Designing an antibody against the sigma-G inhibitor Gin

The starting design is an antibody Fv that sits against Gin, an inhibitor of sigma-G from Peptococcaceae, using loops from both chains. All structures and outcomes here are computed predictions, with each effect inferred by comparing modelled interfaces rather than measured.

Target sequence, possibly a single domain of Gin: MRAEVYPVCRQCGQVPRYGLFDGFRIHGNFFCTECQERLLSAEIGSPFYLAMAAGLKEALRQKRGG

Starting design: VH: EVQLVESGGGLVQPGGSLRLSCAASGFTVSDYSMHWVRQAPGKGLEWVGLIQSDKDLTIYDPKFQDRATISADNSKNTAYLQMNSLRAEDTAVYYCARFNKQYFDYWGQGTLVTVSS VL: DIQMTQSPSSLSASVGDRVTITCRASRDIYDALNWYQQKPGKAPKVLIYYTDSLAEGVPSRFSGSGSGTDYTLTISSLQPEDFATYYCLQNDVVPFTFGQGTKVEIK

Modelled complex:
């Protein structure tokens, strides 16, 4: 079985080289380490900061409706 | 203006090889994930693989893993798909597409590959 | 691989009809679902991304909904130019996988 999972970052759309170990999931939504690092250095209120914050908030909000 | 132009399609014998080109303009290929998608005549869309050339990363659907090579020449702003050991079922229009964070926002016109004796 | 199953495979409808196309994923894809329209001889064009976000320039009669494994594209009032084949795509993980397509024919 070739079971390696290559998650797509919800924020930037990139596939991280190290797969699942190169980011984190919030209720299945994957956010890569590169975007996490950009957030830590982003100016508060910048376009990147606001987009990332919105994506994280949305991921935290959901209960999977099931 | 963003544009993608595929070329290199044509008639190939079974067992043969072909290299397709995807020339990009209006953006830098290394800034995006570039993908190849194919469509056999009268059939649906099938994802082949991607390149993230800024990270030297390529990923393929397993069914193409041993027969396909995706590459890029950033100095020519061009991505490539090399297909080897071609068979009749590889007959398809091959598209390249740019993945813009959440979806494919630009596609080329496609290039037809026909594998036939 | 995540399998995407569309239904119906084809449909015929009249101008003005409400049309609904469904897509089921073999497991949760966490809203990472696009809808594409493809007309004969042309490349696909995105309509909807991340389940319900309308792509730029796409008419508002197109809408998306769903969660988990079940997703829906709705055309609220079918127009003659909507004759096309529609594909869903999951982009939660690579390999990306398309549904098999739904051909919409206008009577």
């Amino acid at each position: 079985m070739r079971a390696e999972v290559y998650p797509v970052c919800r924020q930037c759309g990139q596939v991280p080289r190290y797969g699942l170990f190169d980011g984190f999931r919030i209720h299945g939504n994957f956010f890569c380490t590169e975007c996490q690092e950009r957030l830590l250095s982003a100016e508060i209120g910048s376009p990147f900061y606001l987009a990332m914050a919105a994506g994280l908030k949305e991921a935290l909000r959901q209960k999977r409706g099931g | 203006e963003v544009q993608l132009v595929e070329s290199g399609g044509g008639l190939v014998q079974p067992g043969g090889s072909l290299r397709l080109s995807c020339a990009a303009s209006g953006f830098t290929v290394s800034d995006y994930s570039m993908h190849w998608v194919r469509q056999a005549p009268g059939k649906g869309l099938e994802w082949v693989g991607l390149i993230q050339s800024d990270k030297d990363l390529t990923i393929y659907d397993p069914k193409f893993q041993d027969r396909a090579t995706i590459s890029a020449d950033n100095s020519k702003n061009t991505a490539y798909l090399q297909m080897n050991s071609l068979r009749a079922e590889d007959t398809a229009v091959y598209y390249c597409a740019r993945f813009n964070k959440q979806y494919f926002d630009y596609w080329g016109q496609g290039t037809l590959v026909t594998v036939s004796s | 691989d995540i399998q995407m199953t569309q239904s119906p495979s084809s449909l015929s409808a009249s101008v003005g009809d409400r049309v609904t196309i469904t897509c089921r994923a073999s497991r949760d894809i966490y809203d990472a679902l696009n809808w594409y329209q493809q007309k004969p001889g042309k490349a696909p064009k995105v309509l909807i991304y991340y389940t319900d976000s309308l792509a730029e320039g796409v008419p508002s009669r197109f809408s998306g909904s769903g969660s988990g494994t079940d997703y829906t594209l709705t055309i609220s009032s079918l127009q003659p130019e909507d004759f096309a084949t529609y594909y869903c795509l999951q982009n939660d993980v690579v390999p990306f996988t398309f549904g098999q397509g739904t051909k919409v024919e206008i009577k």

Binder residues carry H: for the heavy chain or L: for the light chain, and target residues have no prefix. Numbering is sequential along each chain.

CDR-H2 lies along the target from Q14 to R17, CDR-H3 meets C12 and G13, and CDR-L3 pairs its backbone with Y6 and V8. CDR-L1 reaches H27, G28 and R64, while CDR-L2 rests on R10. Each trial makes one or more swaps in the parent, meaning the best design so far.

Trial 1. L:Y50 in CDR-L2 rests against R10. What does the larger ring of L:Y50W do?

Result: Predicted binding is about the same, and the parent stays. Tryptophan also rests on R10, suggesting that either ring can lie against the arginine.

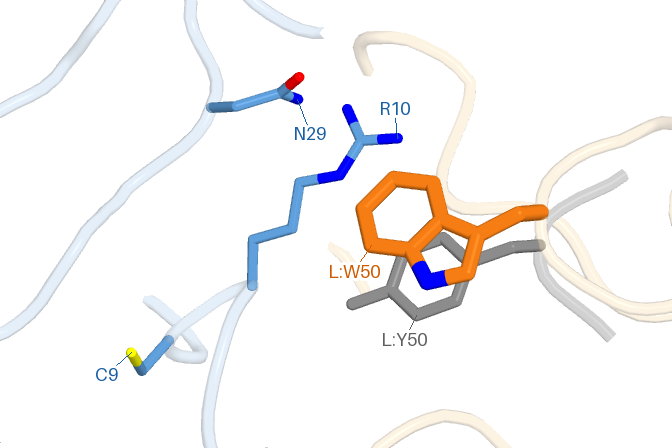
L:Y50W is shown near C9, R10 and N29, with the old side chain gray, the new one orange and target residues blue. These views use one predicted model apiece and draw its polar contacts as dashes; some don't hold up in repeat predictions, and the text doesn't count them.

Trial 2. H:Q52 in CDR-H2 contacts Q14 and V15 and hydrogen-bonds to the V15 backbone. How does H:Q52I fare?

Result: The modelled interface deteriorates sharply, and the swap is dropped. The variant has no reliable placement, plausibly because isoleucine's nonpolar side chain cannot supply that hydrogen bond.

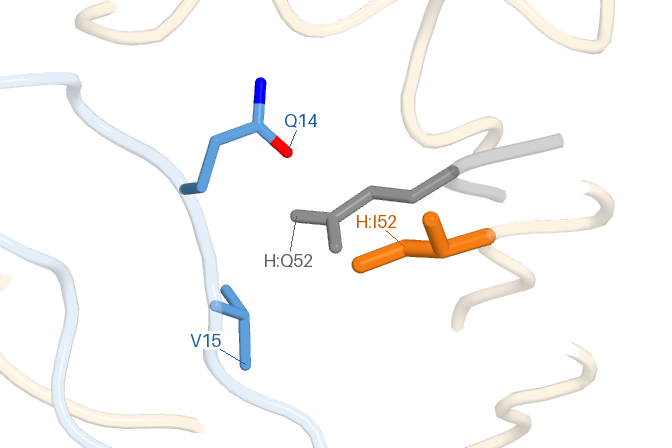
H:Q52I is shown with target Q14 and V15.

Trial 3. L:Y30 in CDR-L1 lies against H27, G28 and R64. What follows from L:Y30R?

Result: The swap is predicted to impair binding and is not kept. Its position on the target is uncertain. A flexible, positive side chain may be a poor substitute for a ring so near R64.

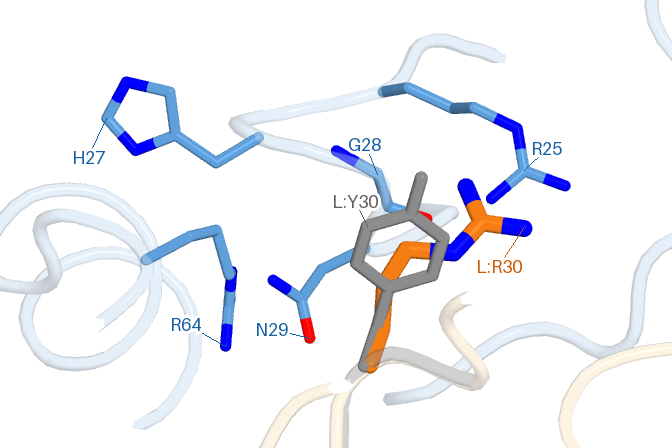
L:Y30R, laid onto the parent's pose, is shown with target R25, H27, G28, N29 and R64.

Trial 4. L:V94 in CDR-L3 touches Y6 and V15 and shares a backbone hydrogen bond with Y6. What is the effect of L:V94F?

Result: The predicted effect is negative, so valine stays. No dependable arrangement emerges, perhaps because the ring is too bulky to let the backbones pair.

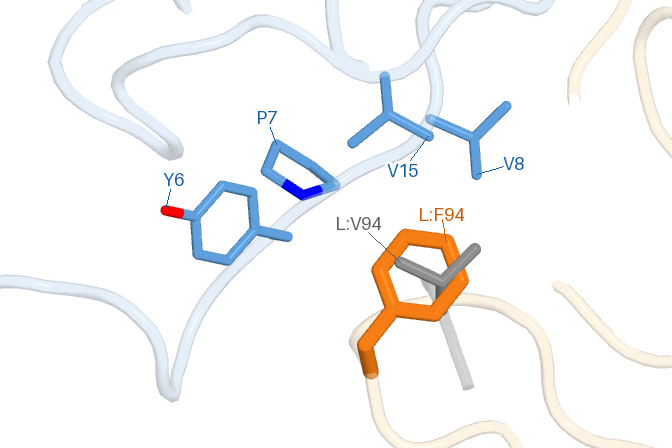
L:V94F is shown with target Y6, P7, V8 and V15.

Trial 5. H:L57 in CDR-H2 leans on V15. What happens with H:L57F?

Result: The swap is predicted to boost binding and enters the parent. Phenylalanine reaches Y6, V15, P16 and R17, and its broad face probably covers this largely nonpolar patch more fully. Elsewhere, L:Y50 gains a hydrogen bond to Q62, and L:V93 meets P7.

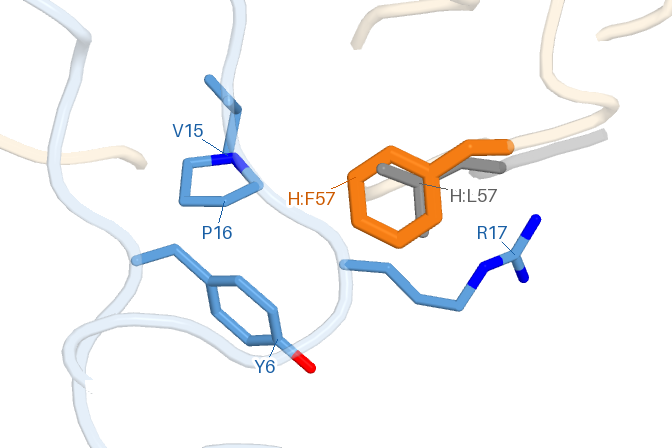
H:L57F is shown with target Y6, V15, P16 and R17.

Trial 6. L:D92 in CDR-L3 pairs its backbone with that of V8. How does L:D92Y compare?

Result: It is predicted to diminish binding and is set aside. Tyrosine keeps the backbone bond and reaches G28, but L:V93 loses P7. The ring may displace the loop, or the lost negative charge may matter on this arginine-rich target.

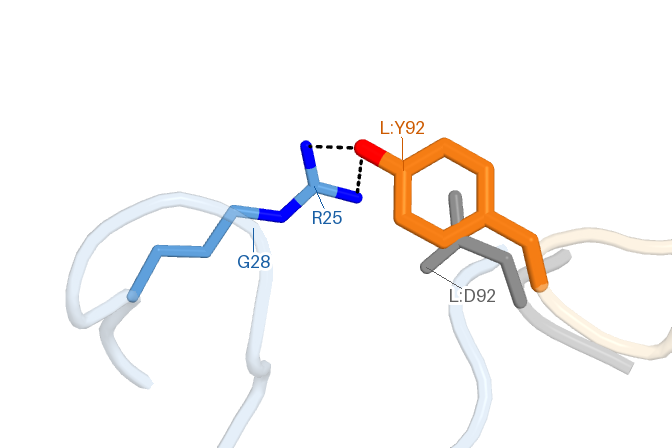
L:D92Y is shown with target R25 and G28.

Trial 7. H:F57 covers Y6, V15, P16 and R17. What does H:F57P do?

Result: The predicted effect is strongly negative, and phenylalanine stays. The variant cannot be placed with confidence. Proline removes the aromatic surface and may also distort CDR-H2 by constraining its backbone.

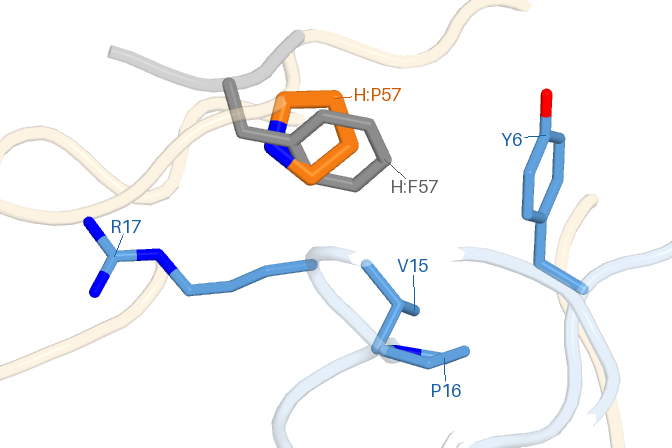
H:F57P is shown with target Y6, V15, P16 and R17.

Trial 8. L:N91 in CDR-L3 only grazes V8. What comes of lengthening it with L:N91Q?

Result: Predicted binding hardly moves, and the parent stands. Glutamine likewise grazes V8, so the longer amide seems to add nothing. The L:Y50 bond to Q62 and the L:V93 contact with P7 disappear without evident cost.

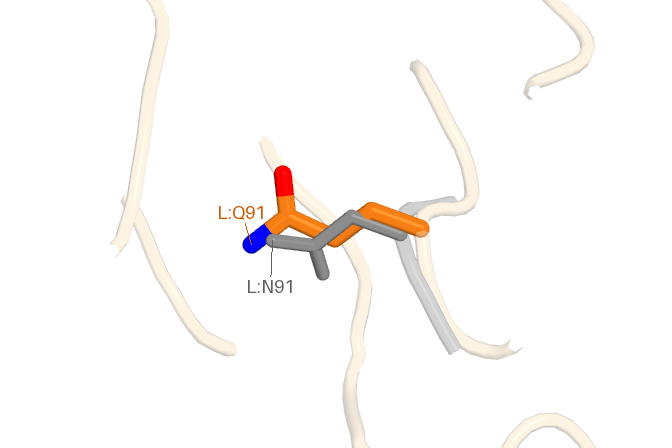
L:N91Q is shown with no target residue close enough to draw.

Trial 9. In the parent carrying H:F57, L:Y30 touches H27 and G28. How does L:Y30R fare in this setting?

Result: It is predicted to impair binding severely and is discarded. Again no trustworthy pose emerges, which supports the inference that this surface suits a ring better than a positive charge.

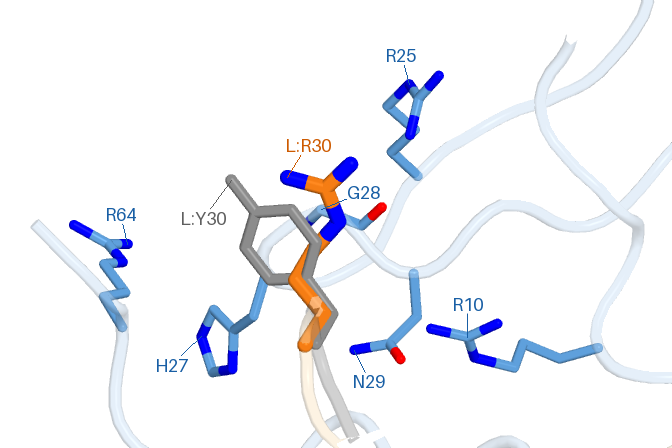
L:Y30R is shown with target R10, R25, H27, G28, N29 and R64.

Trial 10. H:D54 in CDR-H2 brushes Q14, and L:F96 in CDR-L3 rests on V8. What is the effect of H:D54N + L:F96I?

Result: The modelled interface improves, and both swaps join the parent. H:N54 still brushes Q14, while L:I96 has no lasting target contact. H:F99 now reaches V8, H:K101 pairs its backbone with G13, and L:D31 comes near the like-charged E58. The smaller isoleucine may let CDR-H3 settle closer, but neither swap can be credited alone.

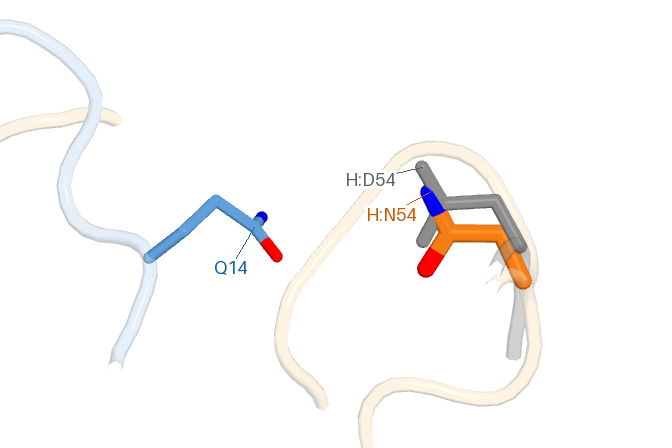
H:D54N is shown with target Q14.

Trial 11. L:Y50 now lies against R10 and hydrogen-bonds to R10, N29 and Q62. What does L:Y50W do here?

Result: The predicted effect is neutral, so tyrosine stays. Tryptophan contacts R10 and N29 without those hydrogen bonds, the L:Y30 backbone bonds to N29, and L:D31 is no longer close to E58. The gains and losses may cancel.

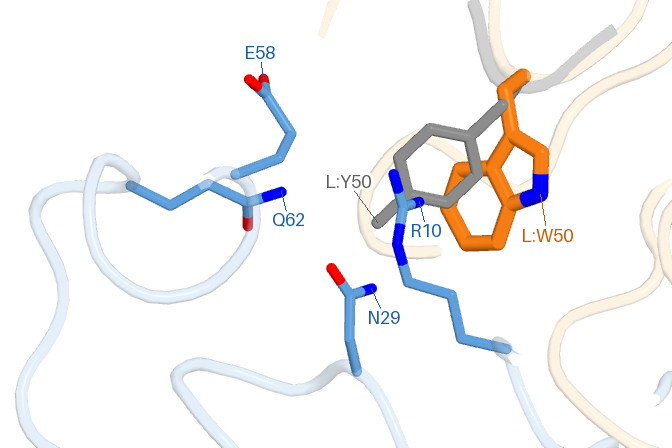
L:Y50W is shown with target R10, N29, E58 and Q62.

Trial 12. L:D31 in CDR-L1 hydrogen-bonds to Q62 and sits near the negative E58. What follows from L:D31T?

Result: Predicted binding stays level, and the swap is not adopted. Threonine and the L:Y30 backbone both bond to R10, while L:Y50 loses its bonds to R10 and N29, and H:K101 its bond to G13. Any relief of charge repulsion appears to be offset in this reshuffle.

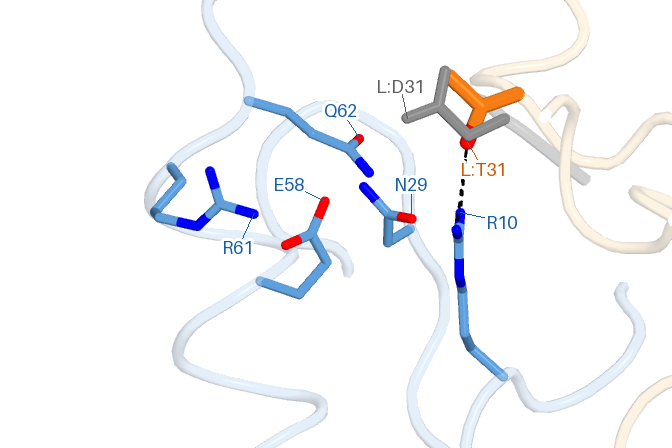
L:D31T is shown with target R10, N29, E58, R61 and Q62.

Trial 13. In CDR-H3, H:F99 contacts V8 and G13, while H:K101 touches C12 and pairs its backbone with G13. How does H:F99L + H:K101Y fare?

Result: The modelled interface deteriorates, and neither swap is kept. Leucine retains G13 but loses V8, and tyrosine retains C12 but loses the backbone bond. Either loss could account for the decline.

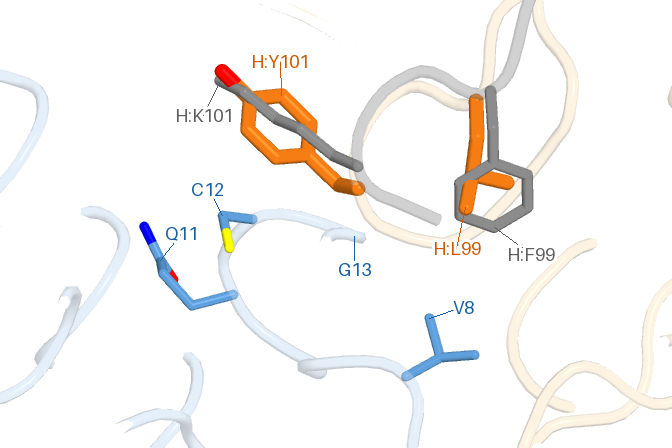
H:F99L + H:K101Y is shown with target V8, Q11, C12 and G13.

Trial 14. H:K55 in CDR-H2 forms a salt bridge with E34 and a backbone hydrogen bond to R17. L:Y50 rests on R10 and bonds to R10, N29 and Q62. What happens with H:K55G + L:Y50T?

Result: Predicted binding is little changed, and the parent remains. Glycine keeps the R17 bond without the salt bridge, and threonine makes no consistent contact. New backbone hydrogen bonds, from H:D31 to Q14 and from L:I29 and L:Y30 to R10, may compensate.

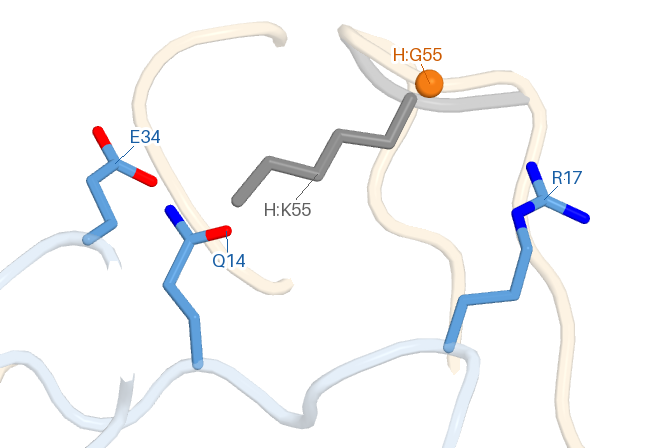
H:K55G is shown with target Q14, R17 and E34.

Trial 15. H:S33 in CDR-H1 skims G13 and Q14. What does H:S33T do?

Result: The modelled interface holds steady, and serine stays. Threonine skims the same residues, so its extra methyl group probably finds little to engage. L:D31 is no longer near E58, with no clear benefit.

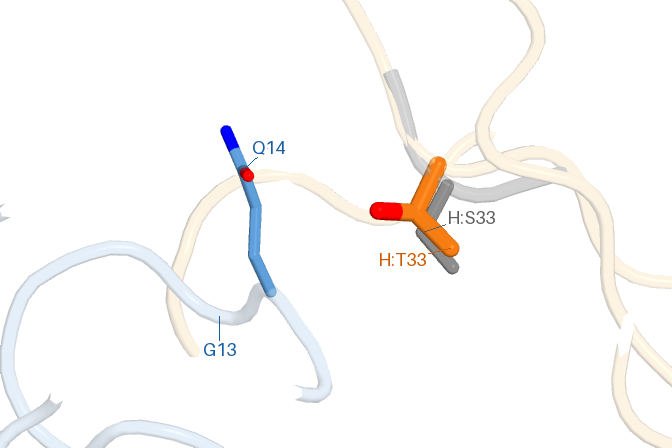
H:S33T is shown with target G13 and Q14.

Trial 16. H:N54 makes only glancing contact with Q14. How does H:N54Q compare?

Result: The predicted effect is negligible, and asparagine stays. Glutamine has no persistent target contact, suggesting that the amide at this edge position contributes little directly.

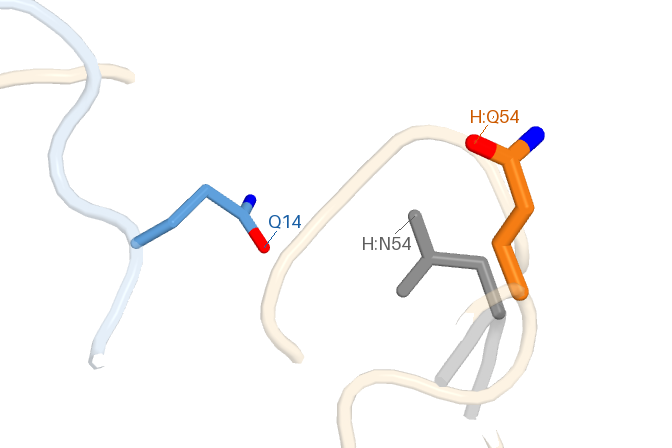
H:N54Q is shown with target Q14.

Trial 17. H:F57 still spans Y6, V15, P16 and R17. What does the reversal H:F57L do in the present parent?

Result: It is predicted to diminish binding, so the ring is retained. Leucine only brushes V15, P16 and R17 and misses Y6, which again points to the value of broad coverage. L:D31 also ceases to sit near E58.

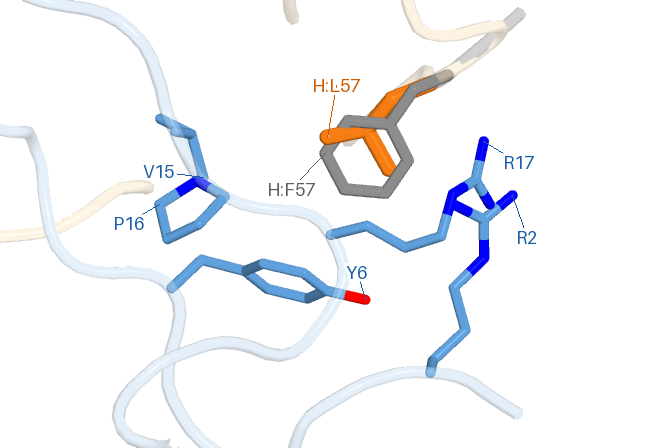
H:F57L is shown with target R2, Y6, V15, P16 and R17.

Trial 18. L:N91 remains in faint contact with V8. What is the effect of L:N91Y?

Result: The swap is predicted to improve binding and is carried forward. Tyrosine only grazes V8 and R10, so its own contacts do not explain the gain. It may act through its neighbors: R10 gains a salt bridge with L:D92 and a hydrogen bond with the L:Y30 backbone. Meanwhile, L:Y50 leaves R10 for E58, and H:K101 loses C12.

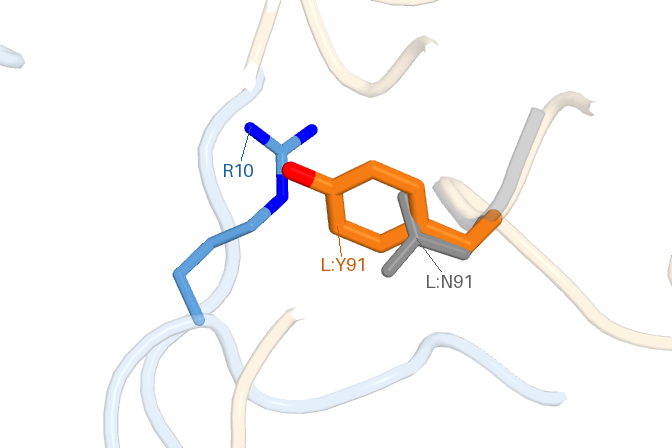
L:N91Y is shown with target R10.

The best design overall is H:D54N + H:L57F + L:N91Y + L:F96I. Together these swaps are predicted to improve binding greatly over the start, though confidence in the modelled interface is moderate.

Final design: VH: EVQLVESGGGLVQPGGSLRLSCAASGFTVSDYSMHWVRQAPGKGLEWVGLIQSNKDFTIYDPKFQDRATISADNSKNTAYLQMNSLRAEDTAVYYCARFNKQYFDYWGQGTLVTVSS VL: DIQMTQSPSSLSASVGDRVTITCRASRDIYDALNWYQQKPGKAPKVLIYYTDSLAEGVPSRFSGSGSGTDYTLTISSLQPEDFATYYCLQYDVVPITFGQGTKVEIK

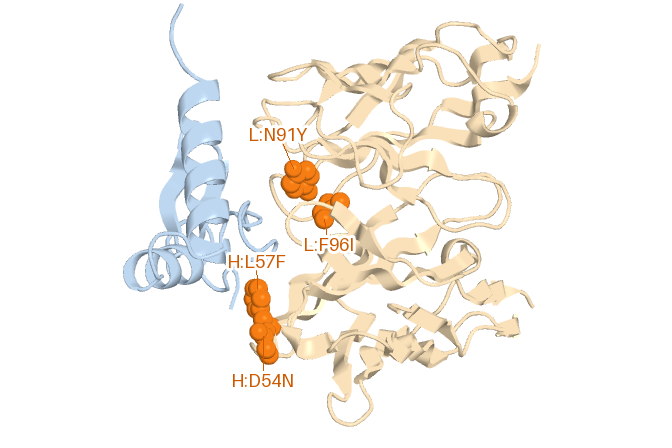
The whole final complex is shown with the target pale blue, the binder pale orange and the side chains that differ from the start as orange spheres.

On the heavy chain, the predictions favor an aromatic ring at H:57 across Y6 and V15 to R17, and a glutamine at H:52 that can hydrogen-bond to the V15 backbone. They also favor keeping H:F99, which covers V8 and G13, along with H:K101, although these two are tested only together.

On the light chain, they favor tyrosine at L:30 against H27 and G28, and a CDR-L3 that pairs its backbone with Y6 and V8. That loop does best with a compact valine at L:94, an aspartate at L:92 within reach of R10, and tyrosine at L:91. The benefit of H:N54 and L:I96 is seen only as a pair.

The swaps tried at H:33, H:55, L:31 and L:50 are tolerated, even where polar contacts are lost. The choices to avoid, by these predictions, are proline or leucine at H:57, nonpolar isoleucine at H:52, positively charged arginine at L:30, and bulky rings at L:92 or L:94.